The target is the sorbose-specific IIB component of a bacterial phosphotransferase system, a family of proteins that pass phosphate along to incoming sugars. The sequence shown may be one domain of it.

Target sequence: MKHILVTRIDDRLIHGQVVTAWIKQYPINKILIIDNELSRNKLMGRIYKAAAPVGIEVVIMDQEMAEGFLKEDPGPKENLMILVKVPQVLEKLIGSGISIDKIILGGMGAKPGRKTFNKNVSANEEETGCFKRIIEGGVEIYYQLVPNDKEVNIRKMLS

The binder is a nanobody, a single antibody domain that reaches its target mainly through three loops, CDR1, CDR2 and CDR3.

Starting binder sequence: QVQLVESGGGLVQAGGSLRLSCAASGFTFSTAGMWWYRQAPGKEREWVAAIISSGSRTWYADSVKGRFTISRDNAKNTVYLQMNSLKPEDTAVYYCNVRGLGGSSGGAQYWGQGTQVTVSA

Predicted complex (target, then binder):
């Protein structure tokens, strides 16, 4: 099983100073983006890899490849941040036997069909149901933009 | 100027202990995580331990878990590495490290000059 230091939902993936704030405090050296559409888009893939902070490798995988990769033993210098746009990717990882004990929700922006929960988090019924199933399975989900923010358990948002 | 100065290295017999210190200056120490790395002769530099800015979370490489303890004193701008049950394979130059400093994307990374640890059989 790979060393997973941070598992984060942020529908903007790598943006601005947010990722820098996390690598400033966590010994991350690889960011694994799991997204089926992005894994097939060579141009956008190169853009996200070029956006990598210095000393951080960005790797983009589809769901099946990521499930296999995460079950392997860690290589040298493999301290991972998992980064996804939606909670369904993480539910599938957990269901496949990947050990994740905490999820950081950074942002899910407004889209058609999503309802707003706070300034940075909107979710539709499917996504909300996904959060509830993850929590019922024993995985805590906290809203937190940067490490210096207080963690806010999202149970209150789902009531 | 960012400076990191390691000390406390030396020669020790297997099973012994050492405590390394890293004095930091030139940045706001209390807002940054700190790292220890080591480099044995002929090998690549490897990560050893990390500590979050508050000191409330720590991480260790598998090879040192249960033997090494990282800590920090934010009032003294110092990070420590307590090394117990030392083995010959722990012989290396030990470096402290900080990253993500400054306003540029990805931030800047800085290293100390290192302190030698030698563990004799």
């Amino acid at each position: 099983m790979k060393h997973i230091l941070v598992t984060r939902i942020d529908d903007r993936l790598i943006h601005g100073q947010v990722v820098t704030a996390w690598i400033k405090q966590y010994p991350i050296n690889k960011i694994l983006i799991i997204d089926n559409e992005l894994s097939r888009n060579k141009l956008m893939g190169r853009i996200y890899k070029a956006a990598a902070p210095v000393g951080i490798e960005v790797v983009i995988m589809d769901q099946e490849m990521a499930e296999g990769f995460l079950k392997e033993d860690p290589g040298p210098k493999e301290n991972l941040m998992i980064l996804v746009k939606v909670p369904q990717v993480l539910e599938k990882l957990i269901g496949s036997g990947i050990s994740i004990d905490k999820i950081i929700l950074g942002g899910m922006g407004a889209k058609p069909g999503r309802k707003t929960f706070n300034k940075n988090v909107s979710a539709n019924e499917e996504e909300t149901g996904c959060f509830k199933r993850i929590i019922e399975g024993g995985v805590e989900i906290y809203y937190q933009l940067v490490p210096n923010d207080k963690e806010v358990n999202i149970r209150k948002m789902l009531s | 100027q960012v400076q990191l100065v390691e000390s406390g290295g030396g020669l020790v017999q297997a099973g012994g202990s050492l405590r390394l210190s890293c004095a930091a200056s030139g940045f706001t120490f209390s807002t940054a995580g700190m790292w220890w790395y080591r480099q044995a002769p002929g090998k690549e530099r490897e990560w050893v331990a990390a500590i979050i800015s508050s000191g409330s979370r720590t991480w260790y490489a598998d090879s040192v878990k249960g033997r090494f303890t990282i800590s920090r004193d934010n009032a003294k701008n110092t990070v420590y590495l307590q090394m117990n049950s030392l083995k010959p394979e722990d012989t290396a130059v030990y470096y402290c490290n900080v990253r993500g400093l400054g306003g540029s994307s990805g931030g800047a990374q800085y290293w100390g000059q290192g302190t030698q640890v030698t563990v004799s059989a």

Residues are numbered sequentially along each chain. The structures and the binding outcomes below are all computed predictions; none has been measured.

In the starting model, the nanobody sits over a helix end and the loop after it, target residues T20 to P27. From CDR1, the binder's W35 lies against K24, Q25 and P27, while G33 pairs backbone to backbone with K24. From CDR2, I52 covers Q25 and Y26, S53 hydrogen-bonds to Q25, R57 hydrogen-bonds to Y26, and W59 rests on Y26 and P27, with A50 beside P27. From CDR3, R99 reaches the backbone of I23, Y26 and I28, and G106 uses its own backbone to bond with T20. At the framework edge, W47 touches P27 and E44 forms a salt bridge with the target's K77.

The first variant carries L to A at position 101, in CDR3. The leucine is a large greasy side chain that only grazes the target's K24. The binder with this substitution is predicted to outbind the starting design by a wide margin, and it becomes the running best. A101 itself has no steady contact with the target, so any benefit is indirect. Elsewhere, W35 now also covers Y26 and hydrogen-bonds to the backbone of K24, and T31 gains a backbone bond to N148, while the G33 pairing, the E44 salt bridge and R99's bond to Y26 are lost. Perhaps the smaller side chain lets the loops settle differently.

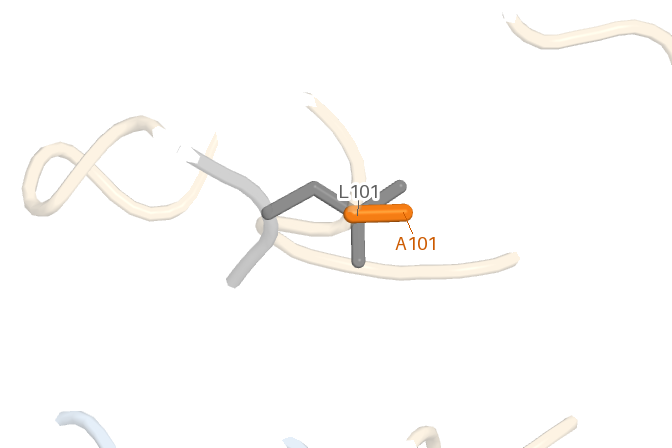
Close-up of L to A at position 101, old side chain gray and new one orange; target residues are drawn in blue in these views, but none is close enough to appear here. Here and below, any dashes link polar atoms that lie close in one sampled model; the text counts only contacts that most of the models share.

The next variant has I to M at position 52, in CDR2, where the isoleucine lies against Q25 and Y26 of the target. In the presence of this substitution, binding is predicted to be greatly diminished, and the running best stays. M52 touches Q25 and P147 instead, and W35 loses both its contact with Y26 and its bond to K24's backbone. Methionine is greasy too, but longer and more flexible, so it probably fills this spot less neatly.

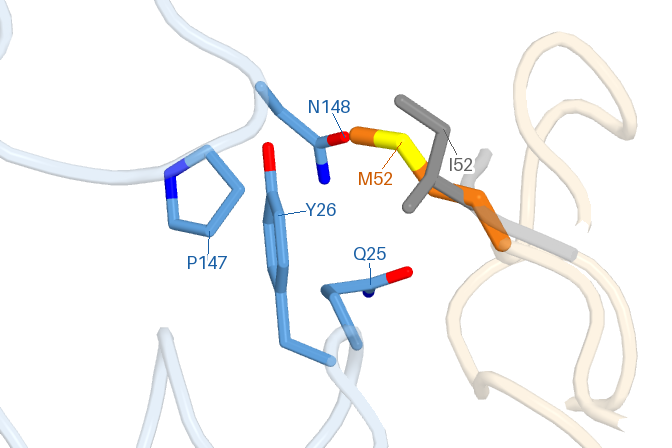
Close-up of I to M at position 52, with target residues Q25, Y26, P147 and N148.

W to G at position 35 comes next. In the running best, this CDR1 tryptophan spans K24, Q25, Y26 and P27 and hydrogen-bonds to the backbone of K24. The substitution is predicted to disfavor binding strongly, so it is not kept. The model no longer settles on a trustworthy placement for the binder, and new contacts can't be read. Glycine has no side chain, so the likely cause is the loss of everything the tryptophan's ring system supplied.

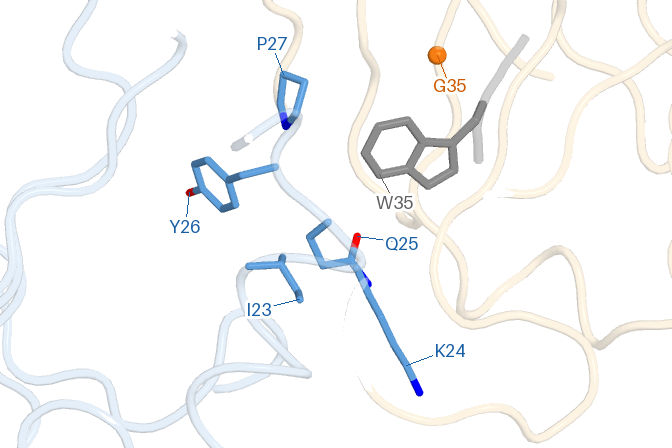
Close-up of W to G at position 35, with target residues I23, K24, Q25, Y26 and P27.

In CDR3, the following variant tests G to H at position 100, where the glycine just skims K24. With this substitution, predicted binding is far down against the running best, which stands. Again the model offers no reliable placement. Histidine is much bulkier than glycine, and there may be no room for it so close to K24.

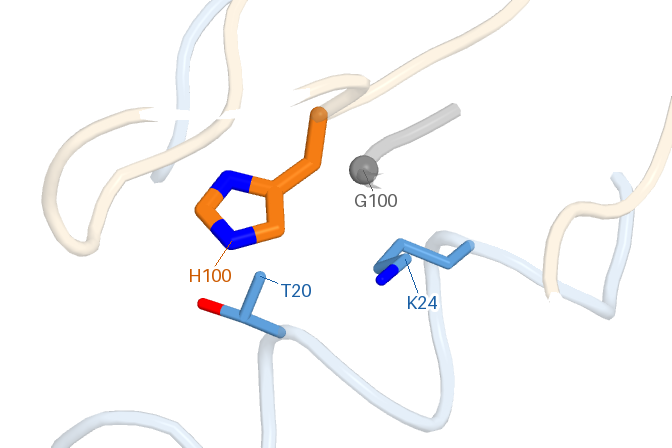
Close-up of G to H at position 100, with target residues T20 and K24.

Position 52 returns with a different substitution, I to V, again replacing the isoleucine that covers Q25 and Y26. The model says this leaves the interface about as strong as before; the running best is kept. V52 still rests on Y26 but no longer on Q25. Valine resembles isoleucine in shape and is only slightly smaller, which probably explains why so little changes.

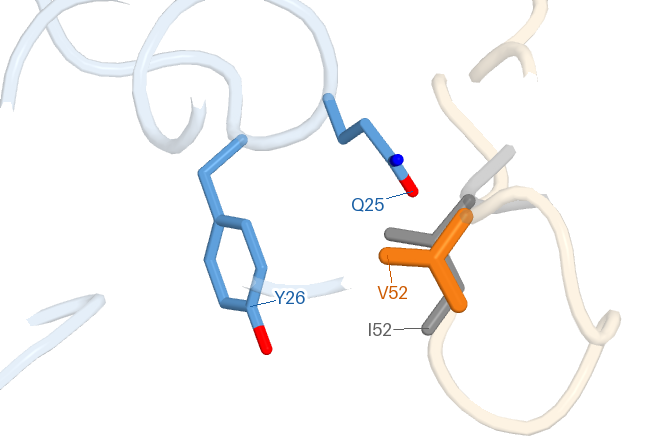
Close-up of I to V at position 52, with target residues Q25 and Y26.

Close by in CDR2, the next substitution is A to M at position 50. The alanine is small and makes only slight contact with P27 of the target. The change is predicted to leave a much weaker binder, and it is dropped. No dependable placement emerges, so the contacts cannot explain the fall directly. A long side chain may simply be too large for the narrow space beside P27.

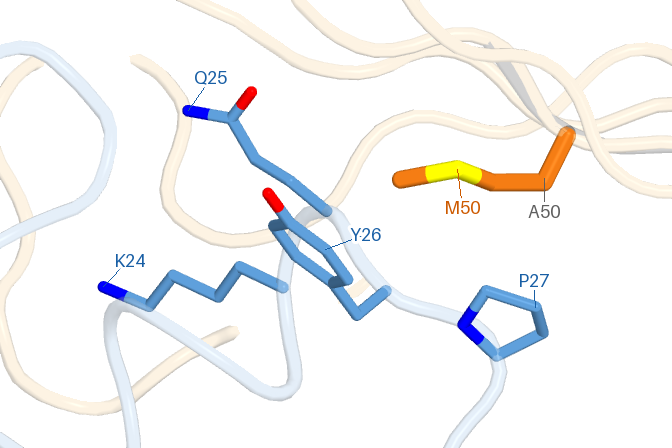
Close-up of A to M at position 50, with target residues K24, Q25, Y26 and P27.

The variant after that has S to G at position 53. This CDR2 serine hydrogen-bonds to Q25 through both its backbone and its side chain, and its side chain also reaches N148. The binder with this substitution is predicted to underperform the running best by a large margin, so the serine stays. The predicted placement is not reliable. Glycine lacks the hydroxyl group, so the side-chain bonds to Q25 and N148 cannot form, a plausible reason for the loss.

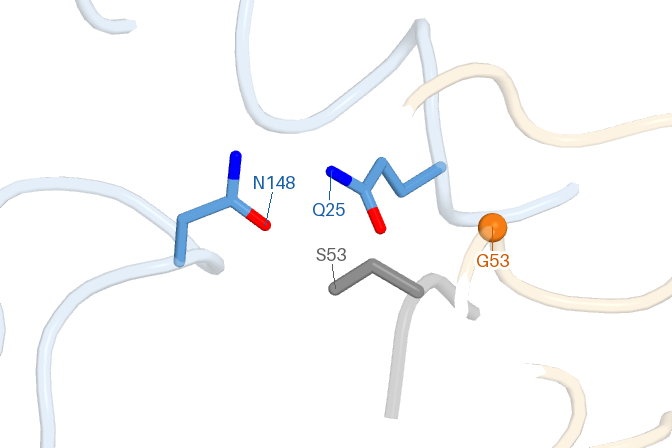
Close-up of S to G at position 53, with target residues Q25 and N148.

Attention moves to CDR3 with R to Q at position 99. In the running best, the arginine's side chain hydrogen-bonds to the backbone of I23 and lies along K24. In the presence of this substitution, predicted binding appears severely diminished, and the running best is unchanged. The model finds no placement it can stand behind. Glutamine is polar but uncharged and shorter, so losing the positive charge, the reach or both could be to blame.

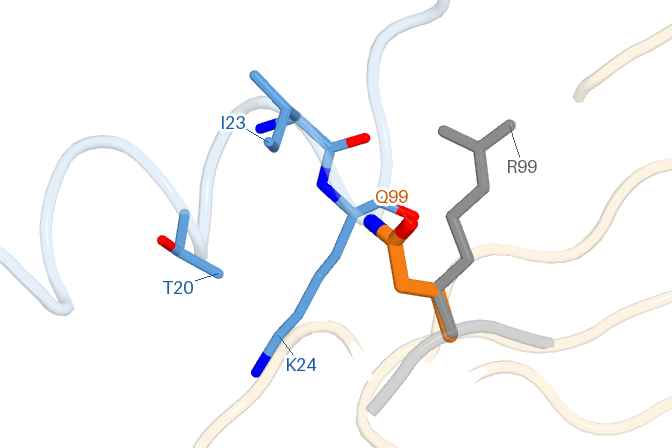
Close-up of R to Q at position 99, with target residues T20, I23 and K24.

The same arginine is then replaced by lysine: R to K at position 99. This substitution is predicted to favor binding, a plain improvement, and the variant becomes the running best. K99 still lies along K24, although the bond to I23's backbone is gone, so that bond does not seem essential. Lysine keeps the positive charge and most of the length that glutamine lacks, which may be why it is tolerated; the contacts do not show why it does better than arginine.

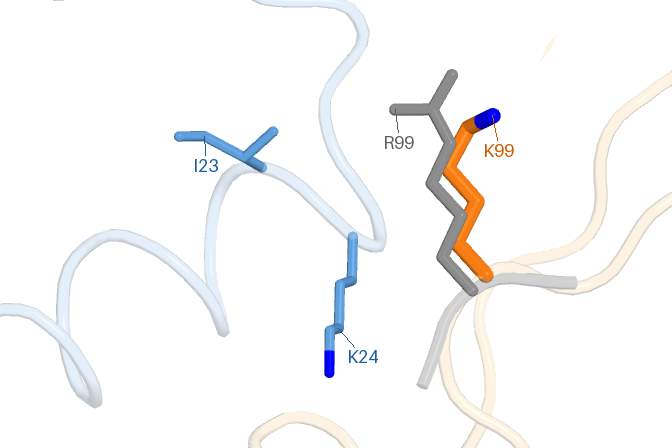
Close-up of R to K at position 99, with target residues I23 and K24.

On this new background, W35 is tested again, now with W to Q at position 35. The tryptophan still covers K24, Q25, Y26 and P27 and bonds to K24's backbone. With glutamine there, predicted binding is far down against the running best, and the substitution is rejected. The binder shifts on the target. Q35 keeps only P27, K99 leaves K24 for the backbone of I28, and the bonds from T31 and S53 to N148 disappear. Glutamine can hydrogen-bond, but it lacks the broad aromatic surface that probably holds this region together.

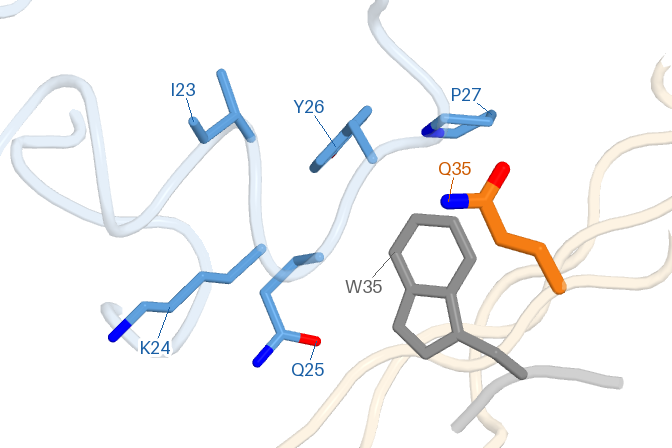
Close-up of W to Q at position 35, with target residues I23, K24, Q25, Y26 and P27.

I to M at position 52 is now repeated with K99 in place; the isoleucine still covers Q25 and Y26. The model says this substitution weakens the interface greatly, as it did before K99 arrived, and the running best holds. M52 keeps Y26 but not Q25, and A50 loses its contact with P27. The longer, floppier side chain again seems a poor fit.

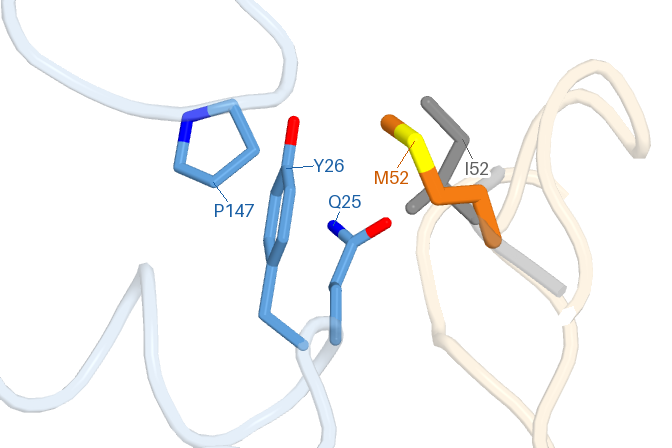
Close-up of I to M at position 52 on the newer background, with target residues Q25, Y26 and P147.

Further along CDR3 comes S to P at position 105, where the serine's backbone hydrogen-bonds to K24. The substitution is predicted to leave a much weaker binder, and it is not carried forward. P105 merely brushes Q17, and the bond to K24 is gone. Proline's rigid ring restricts the backbone and removes its N–H, so the loop probably cannot keep its former path.

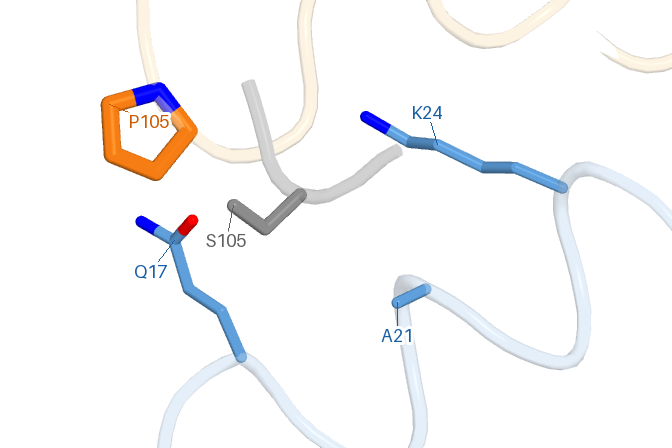
Close-up of S to P at position 105, with target residues Q17, A21 and K24.

A to Y at position 50 revisits the small CDR2 alanine, which here sits against P27. The binder with this substitution is predicted to fall far short of the running best, which remains. There is no trustworthy placement to inspect. Tyrosine, like methionine earlier, is much larger than alanine, and crowding beside P27 is the simplest reading of both results.

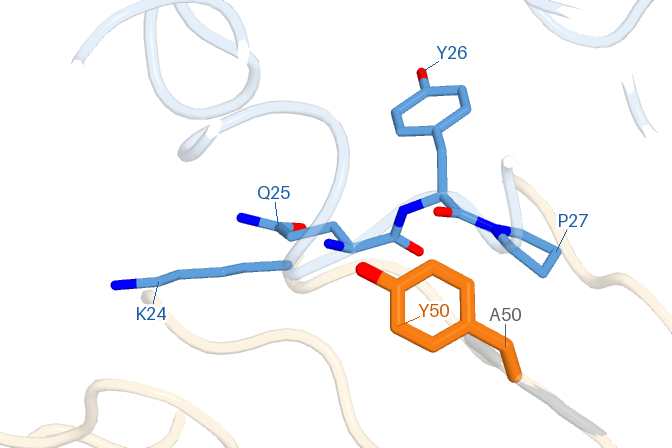
Close-up of A to Y at position 50, with target residues K24, Q25, Y26 and P27.

Position 35 gets one more substitution, W to L, replacing the same wide contact with K24 through P27 and the bond to K24's backbone. In its presence, predicted binding appears greatly diminished, and the tryptophan is retained. The placement is again unreliable. Leucine is greasy, but it is smaller, not aromatic and unable to hydrogen-bond through its side chain, so greasiness alone appears insufficient here.

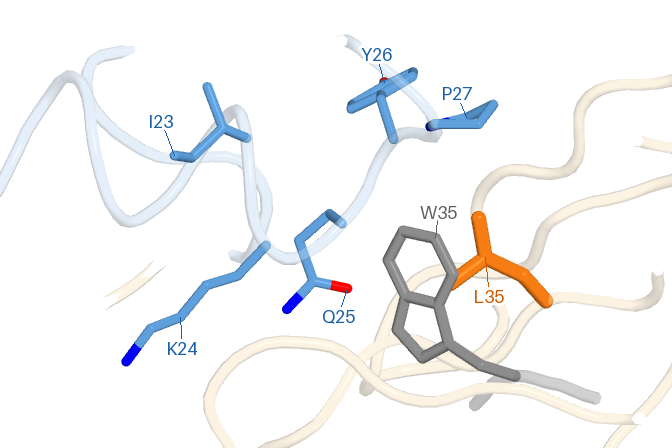
Close-up of W to L at position 35, with target residues I23, K24, Q25, Y26 and P27.

At the far end of CDR2, the next variant has W to E at position 59. The tryptophan rests on L5, Y26 and P27 of the target. This substitution is predicted to disfavor binding strongly, and the running best stays. The model gives no dependable placement. Glutamate swaps a broad aromatic surface for a smaller, negatively charged group, a poor match for a largely greasy patch.

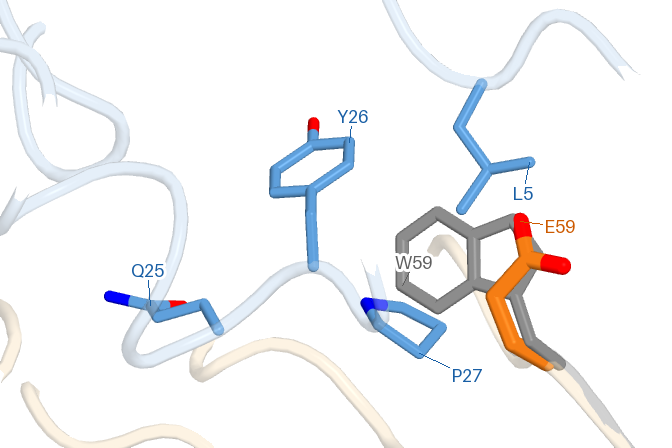
Close-up of W to E at position 59, with target residues L5, Q25, Y26 and P27.

G to I at position 107 is the next substitution, in CDR3, where the glycine only skims K24. With isoleucine, predicted binding is up against the running best, a plain gain, and the variant takes its place. I107 now nestles against T20, I23, K24 and P53. The likely reason is that a greasy side chain covers target surface that glycine left exposed.

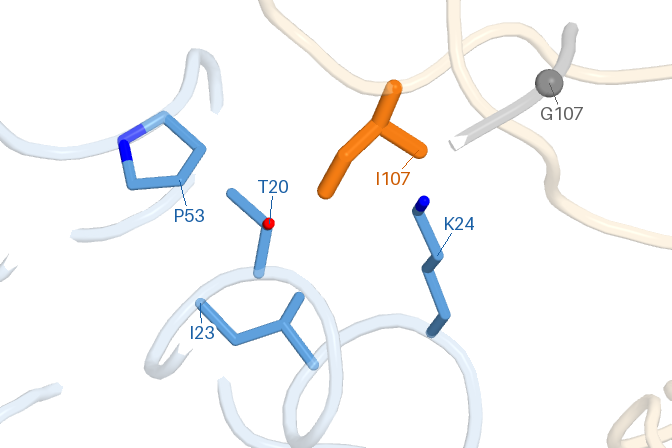
Close-up of G to I at position 107, with target residues T20, I23, K24 and P53.

That last variant is the overall best, predicted to bind far better than the starting design. It carries three substitutions: L to A at 101, R to K at 99 and G to I at 107.

Final binder sequence: QVQLVESGGGLVQAGGSLRLSCAASGFTFSTAGMWWYRQAPGKEREWVAAIISSGSRTWYADSVKGRFTISRDNAKNTVYLQMNSLKPEDTAVYYCNVKGAGGSSGIAQYWGQGTQVTVSA

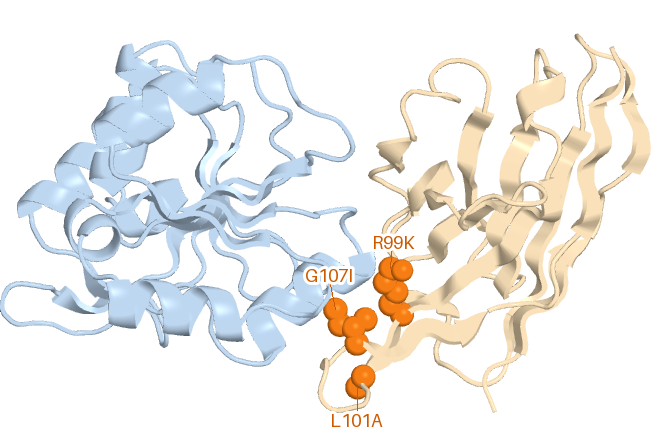
The whole final complex, with the target in pale blue, the binder in pale orange and the side chains that differ from the start as orange spheres.

What does this target want from a binder? The predictions favor broad aromatic cover over the stretch from K24 to P27. W35 is the clearest case, since glycine, glutamine and leucine all fail there, and W59 should not give way to an acidic residue. Between them, position 52 suits a compact, branched greasy side chain: isoleucine and valine do about equally well, while methionine fails on two backgrounds. Position 50 should stay small beside P27, and position 53 should keep serine's hydroxyl near Q25 and N148.

In CDR3, position 99 favors a positive charge, with lysine ahead of arginine and glutamine far behind. Position 101 does better with alanine than with leucine, though the reason is indirect and uncertain. Position 107 rewards a greasy side chain that can reach T20, I23, K24 and P53. Avoid bulk at position 100 and proline at position 105, bearing in mind that each rests on a single test.